The target is the ribonuclease P protein component from Alistipes.

Target sequence: MSQIEPATLPKSERLHSLAAVRRLFTDGDSGFVYPFRYNVFIESSTSPSVEVLFSVPKRNHKRANKRNLLRRRTKEAYRLNKSTLSAAAQAKGVSVDISFVYSTKEVLPYKTIANAVSKILAEIALRA

Starting binder sequence: NNLSEEERRRREEAEKDMRFLISLAADFMDSEEEYQRIASAAIEAVNSPDPEAELERVNQELLKSMQ

Backbone model:
Amino acid sequence: MSQIEPATLPKSERLHSLAAVRRLFTDGDSGFVYPFRYNVFIESSTSPSVEVLFSVPKRNHKRANKRNLLRRRTKEAYRLNKSTLSAAAQAKGVSVDISFVYSTKEVLPYKTIANAVSKILAEIALRA
Amino acid sequence: NNLSEEERRRREEAEKDMRFLISLAADFMDSEEEYQRIASAAIEAVNSPDPEAELERVNQELLKSMQ
């Protein structure tokens, strides 16, 4: 593991305001990297940041423990792979809002989820 | 009159937020009962004395269900 700060996902890095969520889903760029449908919105900022929303739709996974498992796997993958995007956002003076929507009925293993999250973050970092 | 125009603008934005929340609930709620509860709350919020605050409360409830 590289020489980075302990991976965390504090509340300040979680997307929460209605204005931001609406903007992300209606005006953001969308993409798909199995199993995730994702949206991204990038804007210039004097206080660059990356904020995320993770979702596992109830209609695909009716049991809360499965949804929590998939959310935990996705959050863990994000925490361990976010540094490159965070650095790019700081360097370019942008704030990045991202949604990850788990879009399969399969309960995928961590490695598959992590590979997809890593690929999404790399693609976003290139667009920043 | 500027106040009337600002009130109309705020109402239009609140209605956009309401429609968005209803659409998001349709995508993520797994029962008609939960969907109707969120949709009703969003409609009530638009007609409340403080639509922006109430719509944000509905948003937080929906996000908690999604996360």

Every structure and outcome here comes from prediction, and nothing has been measured.

With Asp27Glu in the binder, is binding tightened or loosened? Tightened, the prediction suggests. Asp27, in helix 1, only grazes target Pro57 and Arg59, whereas Glu27 hydrogen-bonds to Arg59 through its backbone. The longer side chain may let the helix settle better against this basic patch. The variant becomes the reference, the best design so far, on which subsequent substitutions are made.

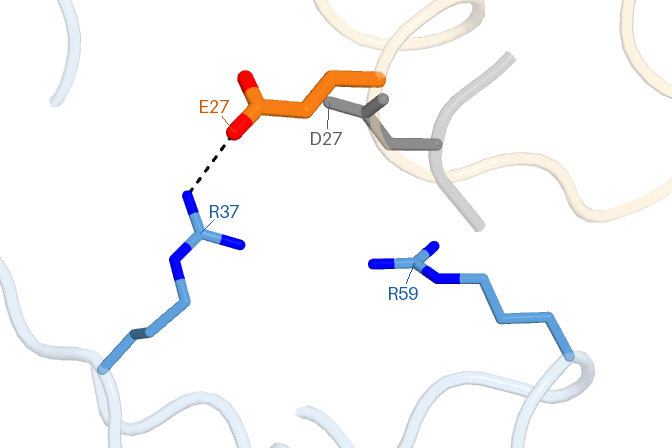
Asp27Glu near target Arg37 and Arg59, with the old side chain gray, the new one orange and target residues blue. Throughout, dashed lines are the polar contacts of just the one model drawn; the discussion ignores those that don't recur across predictions.

Is the Glu56Asp + Gln67Arg variant a stronger binder than the reference? No, it is predicted to be far weaker, with no reliable bound arrangement. In the reference, helix 3's Glu56 hydrogen-bonds to the backbone of target Leu18, and the terminal Gln67 lies against target Leu53 and bonds to Arg71. Aspartate may fall short, or the new arginine may be repelled by Arg71.

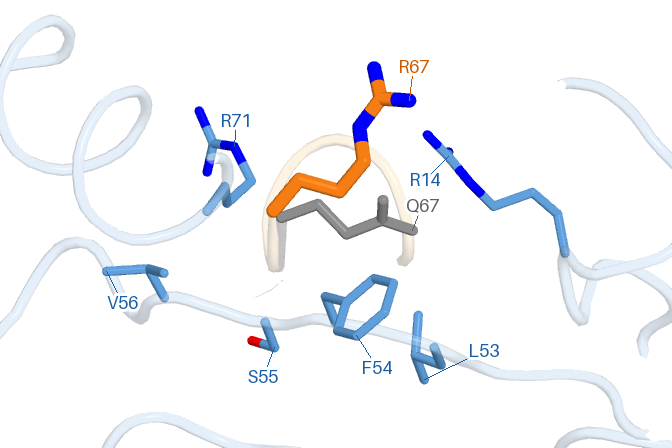
Gln67Arg overlaid on the reference pose, near target Leu53, Ser55 and Arg71.

Does Asp17Gln + Leu24Ile represent an improvement in binding? No, a predicted regression. In helix 1, Gln17 still meets target Leu18 but gives up the salt bridge to Arg22, while Ile24 loses leucine's contact with target Phe25. Either loss could be responsible.

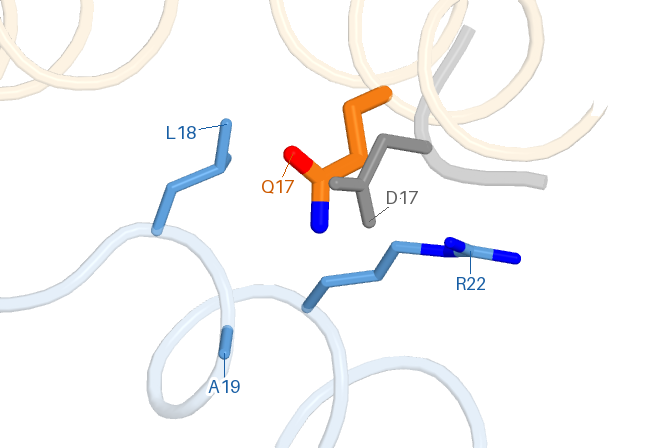
Asp17Gln beside target Leu18, Ala19 and Arg22.

Would Glu13Asp + Gln67Met strengthen the binder's grip? No, the modelled grip weakens. Met67 keeps glutamine's contacts with target Leu53 and Arg71, but Asp13, in helix 1, loses the salt bridge to target Arg22. The shorter reach of aspartate is the likelier cause, though it is not tested alone.

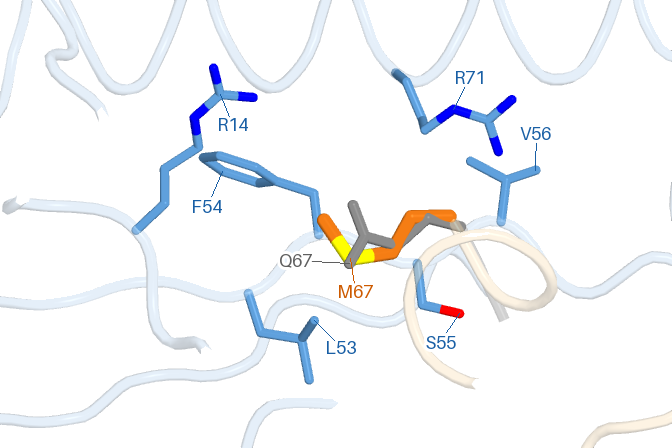
Gln67Met near target Leu53, Ser55 and Arg71.

Would a binder carrying Leu55Gly + Met66Ser hold on more firmly? No, far less firmly by prediction, and its placement becomes uncertain. In the reference, Leu55 only skims target Leu18, while Met66 rests against target Ser55 and makes backbone hydrogen bonds to Ser55 and Val56. Glycine may destabilize helix 3, and serine offers little hydrophobic bulk to anchor its end.

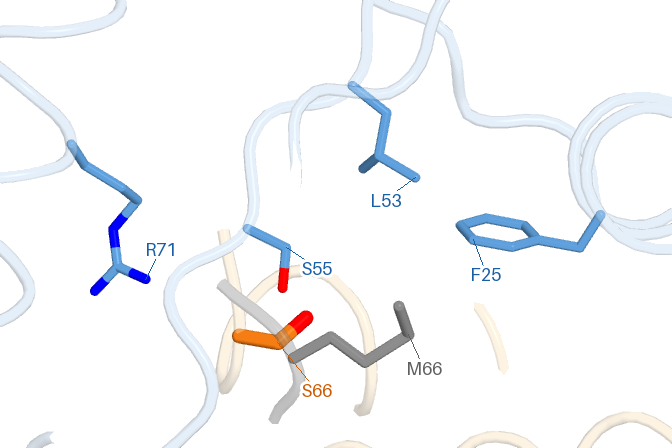
Met66Ser with target Phe25, Leu53, Ser55 and Arg71.

Briefly, what does Lys16Arg + Phe20Tyr do to binding? It sharply impairs predicted binding, leaving no dependable pose. In the reference, Lys16 lies along target Arg22, and Phe20 nestles among target Leu18, Val21, Arg22, Phe25 and Thr26. This largely nonpolar site may have no room for a hydroxyl, although Arg16 could also contribute.

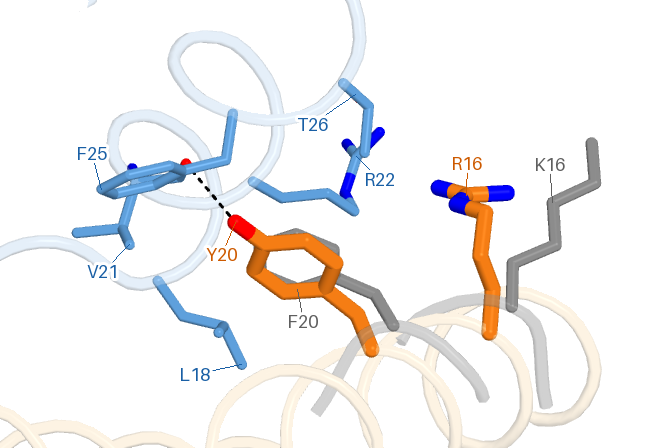
Phe20Tyr and Lys16Arg near target Leu18, Val21, Arg22, Phe25 and Thr26.

With Asp30Gly + Ser65Ile, is binding tightened or loosened? Tightened, in the model. Asp30, in the loop after helix 1, touches target Lys58 and Arg59 and forms a salt bridge with Lys62, whereas Gly30 makes only glancing contact. Ile65, in helix 3, brushes target Lys58, as serine does, and also Arg71. These contacts do not explain the gain, which might come from a more pliable loop. Both substitutions enter the reference.

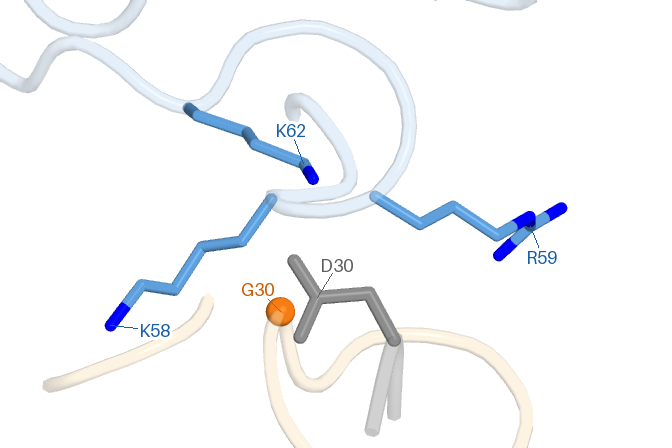
Asp30Gly beside target Lys58, Arg59 and Lys62.

Is the Gly30Val variant a stronger binder than the reference? No, it is computed to be weaker. Val30 presses against target Lys58 and Lys62, making more contact than glycine. The loop may need a backbone shape that a branched side chain resists.

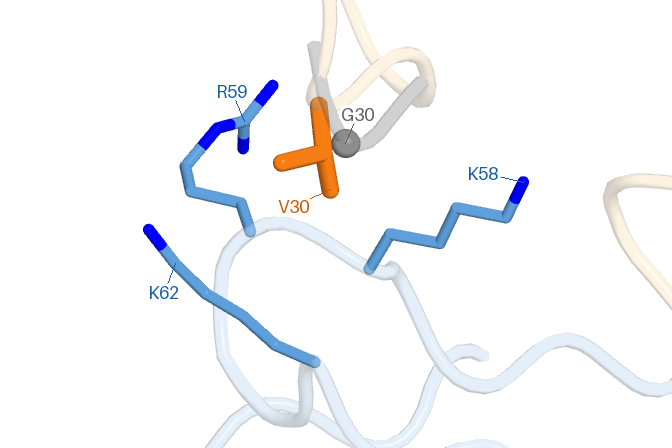
Gly30Val beside target Lys58, Arg59 and Lys62.

Does Lys16Trp + Glu27Trp represent an improvement? No, a large predicted regression. Trp27 keeps the backbone hydrogen bond to target Arg59 but loses the salt bridges that Glu27 makes with Arg37 and Arg59 in the current reference. Trp16 scarcely meets target Arg22, and the binder's Glu13 loses its bonds to that arginine too. Bulky rings seem ill suited to one or both of these charged sites.

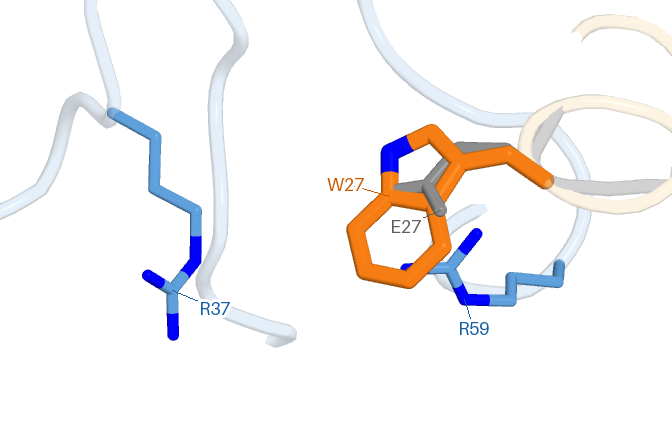
Glu27Trp with target Arg37 and Arg59.

Would Asp17Asn + Leu24Met strengthen the grip? Yes, it is expected to. Asn17 trades the salt bridge with target Arg22 for a hydrogen bond and close packing, while still touching Leu18. Flexible Met24 settles against target Phe25, which leucine only grazes in the reference. Either change could outweigh the loss of a backbone hydrogen bond from the binder's Glu13 to Arg22, and both are carried forward.

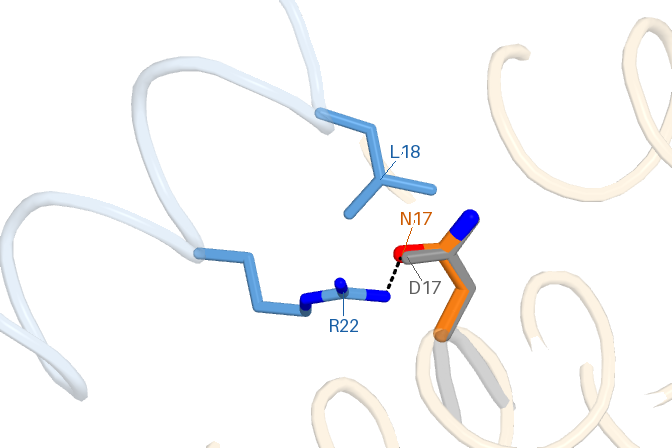
Asp17Asn beside target Leu18 and Arg22.

Would the binder hold on more firmly with Asn17Asp + Gly30Asp? No, less firmly, according to the prediction. The aspartates restore salt bridges to target Arg22 and Lys62, but the binder's Phe28 loses a backbone hydrogen bond to target Lys58, and its Glu34 loses contact with that lysine. Added charge pairs apparently do not make up for a poorer fit.

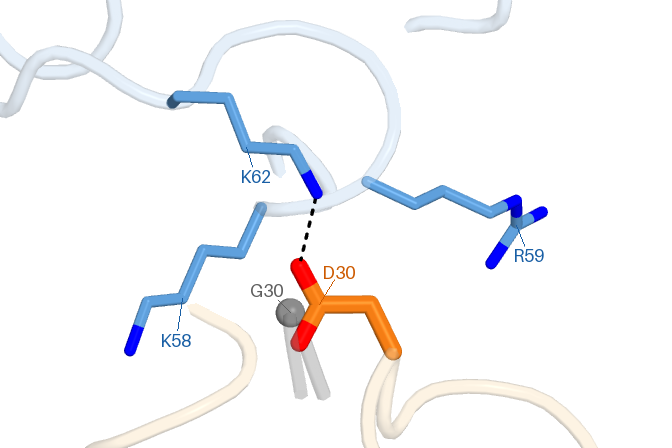
Gly30Asp near target Lys58, Arg59 and Lys62.

Briefly, how does Glu27Gln affect binding? It has essentially no predicted effect. Gln27 loses the salt bridge to target Arg37 but keeps the backbone hydrogen bond to Arg59. Together with the earlier aspartate comparison, this suggests that length matters more than charge here. The reference keeps Glu27.

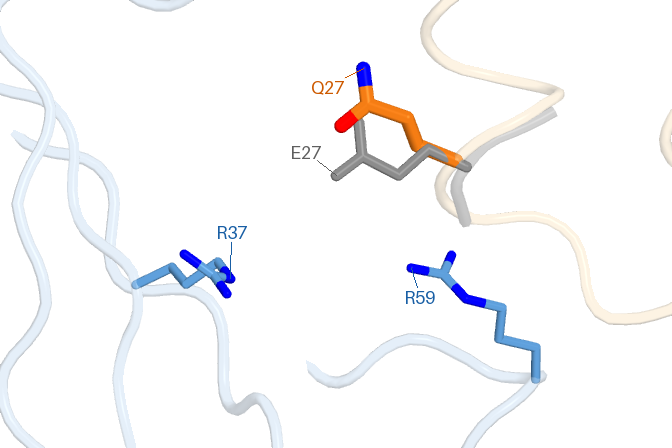
Glu27Gln with target Arg37 and Arg59.

With Ser23Arg + Asn59Met, is binding tightened or loosened? Seemingly neither, in the model. Arg23, in helix 1, brushes target Phe25 and Thr26, where serine has no lasting contact. Met59, in helix 3, gives up asparagine's hydrogen bond to the backbone of target His16, keeps Leu18 and takes over Val21 from the binder's Leu63. Gains and losses may cancel, and the reference stands.

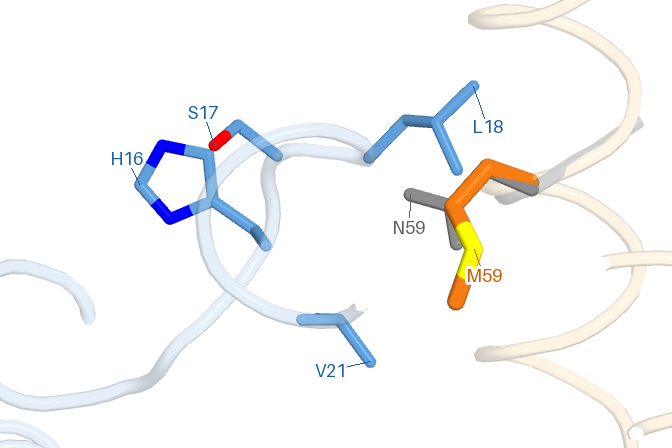
Asn59Met near target His16, Ser17, Leu18 and Val21.

Is the Phe20Asn + Leu21Ala variant a stronger binder than the reference? No, it is predicted to be much weaker and cannot be placed with confidence. In the reference, both helix 1 residues cover target Leu18, and Phe20 extends across to Phe25. Smaller replacements probably strip away the hydrophobic center of the interface.

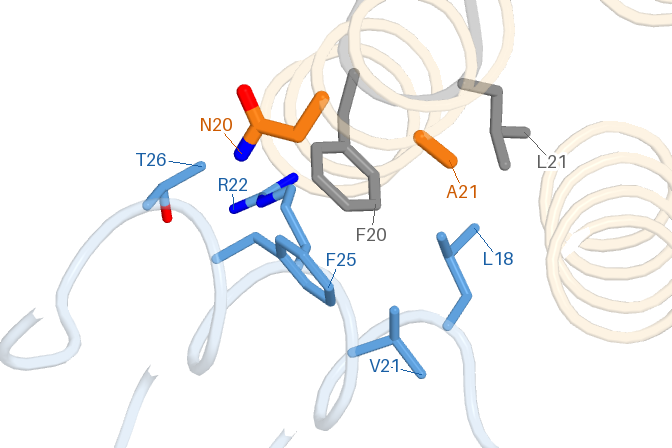
Phe20Asn and Leu21Ala overlaid on the reference pose, near target Leu18, Val21, Arg22, Phe25 and Thr26.

Does Asn17Gln + Ala26Ser represent an improvement? No, a computed regression. Gln17 still touches target Leu18 and Arg22 but lacks the hydrogen bond, perhaps because its amide overshoots. Ser26, in helix 1, loses alanine's backbone hydrogen bond to target Arg59, and the binder's Lys16 slips off Arg22. The two substitutions' effects cannot be separated.

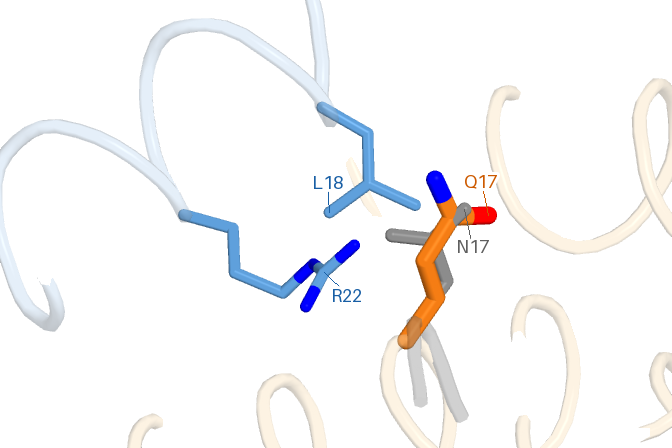
Asn17Gln beside target Leu18 and Arg22.

Would Lys16Asp + Asn59Tyr strengthen the grip? No, the predicted grip is greatly weakened. Asp16 hardly reaches target Arg22, despite its complementary charge. Tyr59 spreads over target His16, Ser17, Leu18 and Val21 without asparagine's hydrogen bond. Its ring may crowd its neighbors, since the binder's Glu56 loses packing against Ser17 and Leu18, and its Leu63 loses Val21.

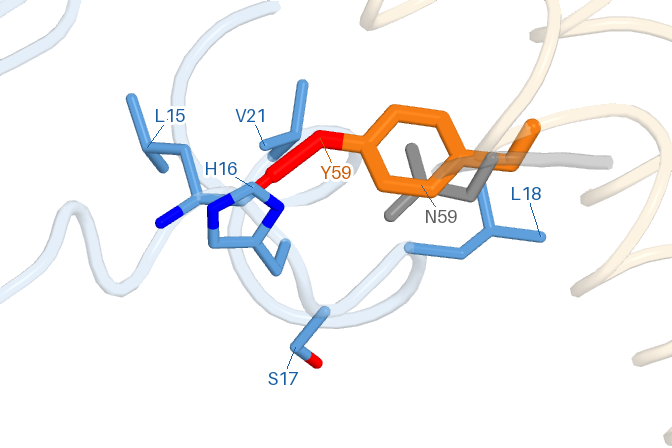
Asn59Tyr among target Leu15, His16, Ser17, Leu18 and Val21.

Would a binder carrying Met29Ala + Asn59Met hold on more firmly? Yes, more firmly, as modelled. Loop residue Met29 only skims target Lys58 and Arg59, and Ala29 has no lasting contact. Met59 again exchanges the His16 hydrogen bond for packing across target Leu18 and Val21. Elsewhere in the binder, Met66 gains target Phe25, while Leu63 loses Val21 and Phe28 loses its backbone bond to Lys58. Because Met59 brings no net gain alongside Arg23, its partner substitution seems to matter. Both changes are kept.

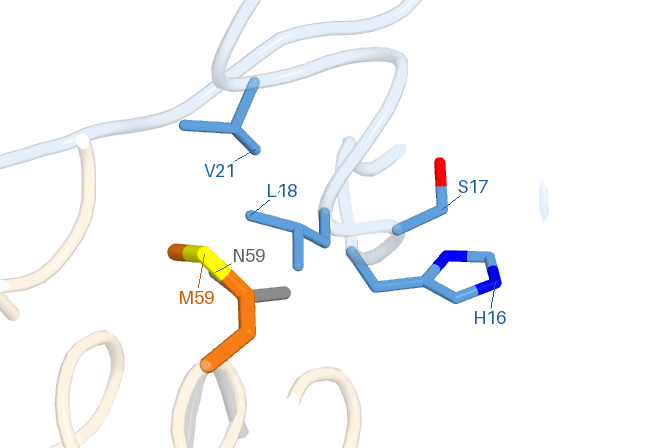
Asn59Met with target His16, Ser17, Leu18 and Val21.

This last variant is the best overall, with a confidently modelled interface and far better predicted binding than the starting design. It carries Asp17Asn + Leu24Met + Asp27Glu + Met29Ala + Asp30Gly + Asn59Met + Ser65Ile.

Final binder sequence: NNLSEEERRRREEAEKNMRFLISMAAEFAGSEEEYQRIASAAIEAVNSPDPEAELERVMQELLKIMQ

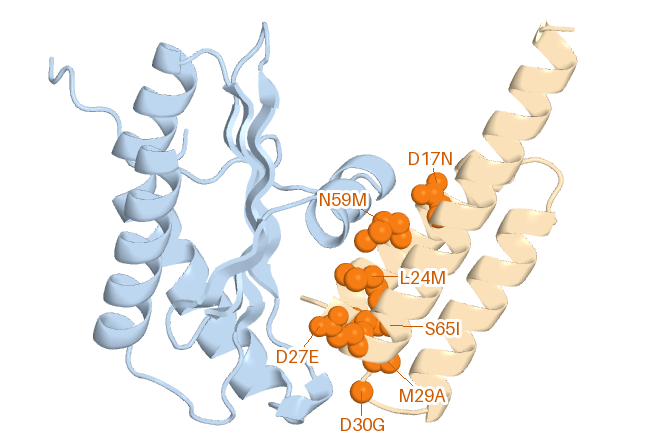
The final complex, with the target pale blue, the binder pale orange and side chains that differ from the start as orange spheres.

The predictions favor a binder that covers target Leu18, Val21 and Phe25 with well-fitted hydrophobic side chains: Phe20 at the center, supported by Leu21, Met24 and Met59. Nearby, the binder's Phe28 meets target Pro57 and Val101, and its Leu63 meets His16 and Leu53.

At the polar edges, they favor side chains of the right reach. In the binder, these are Glu13 and Asn17 facing target Arg22, glutamate or glutamine at position 27 near target Arg59, and Glu56 bonding to the backbone of target Leu18. The binder's Met66 and Gln67 secure its far end at target Ser55, Val56 and Arg71, and small residues, Ala29 and Gly30, suit its first loop.

The predictions disfavor valine at binder position 30 and, on the less certain evidence of paired substitutions, replacing Phe20 or Lys16, shortening Glu13, Glu56 or Met66, and placing bulky rings at 27 or 59. Although the target surface is rich in positive charge, a close fit appears to count for more than extra salt bridges.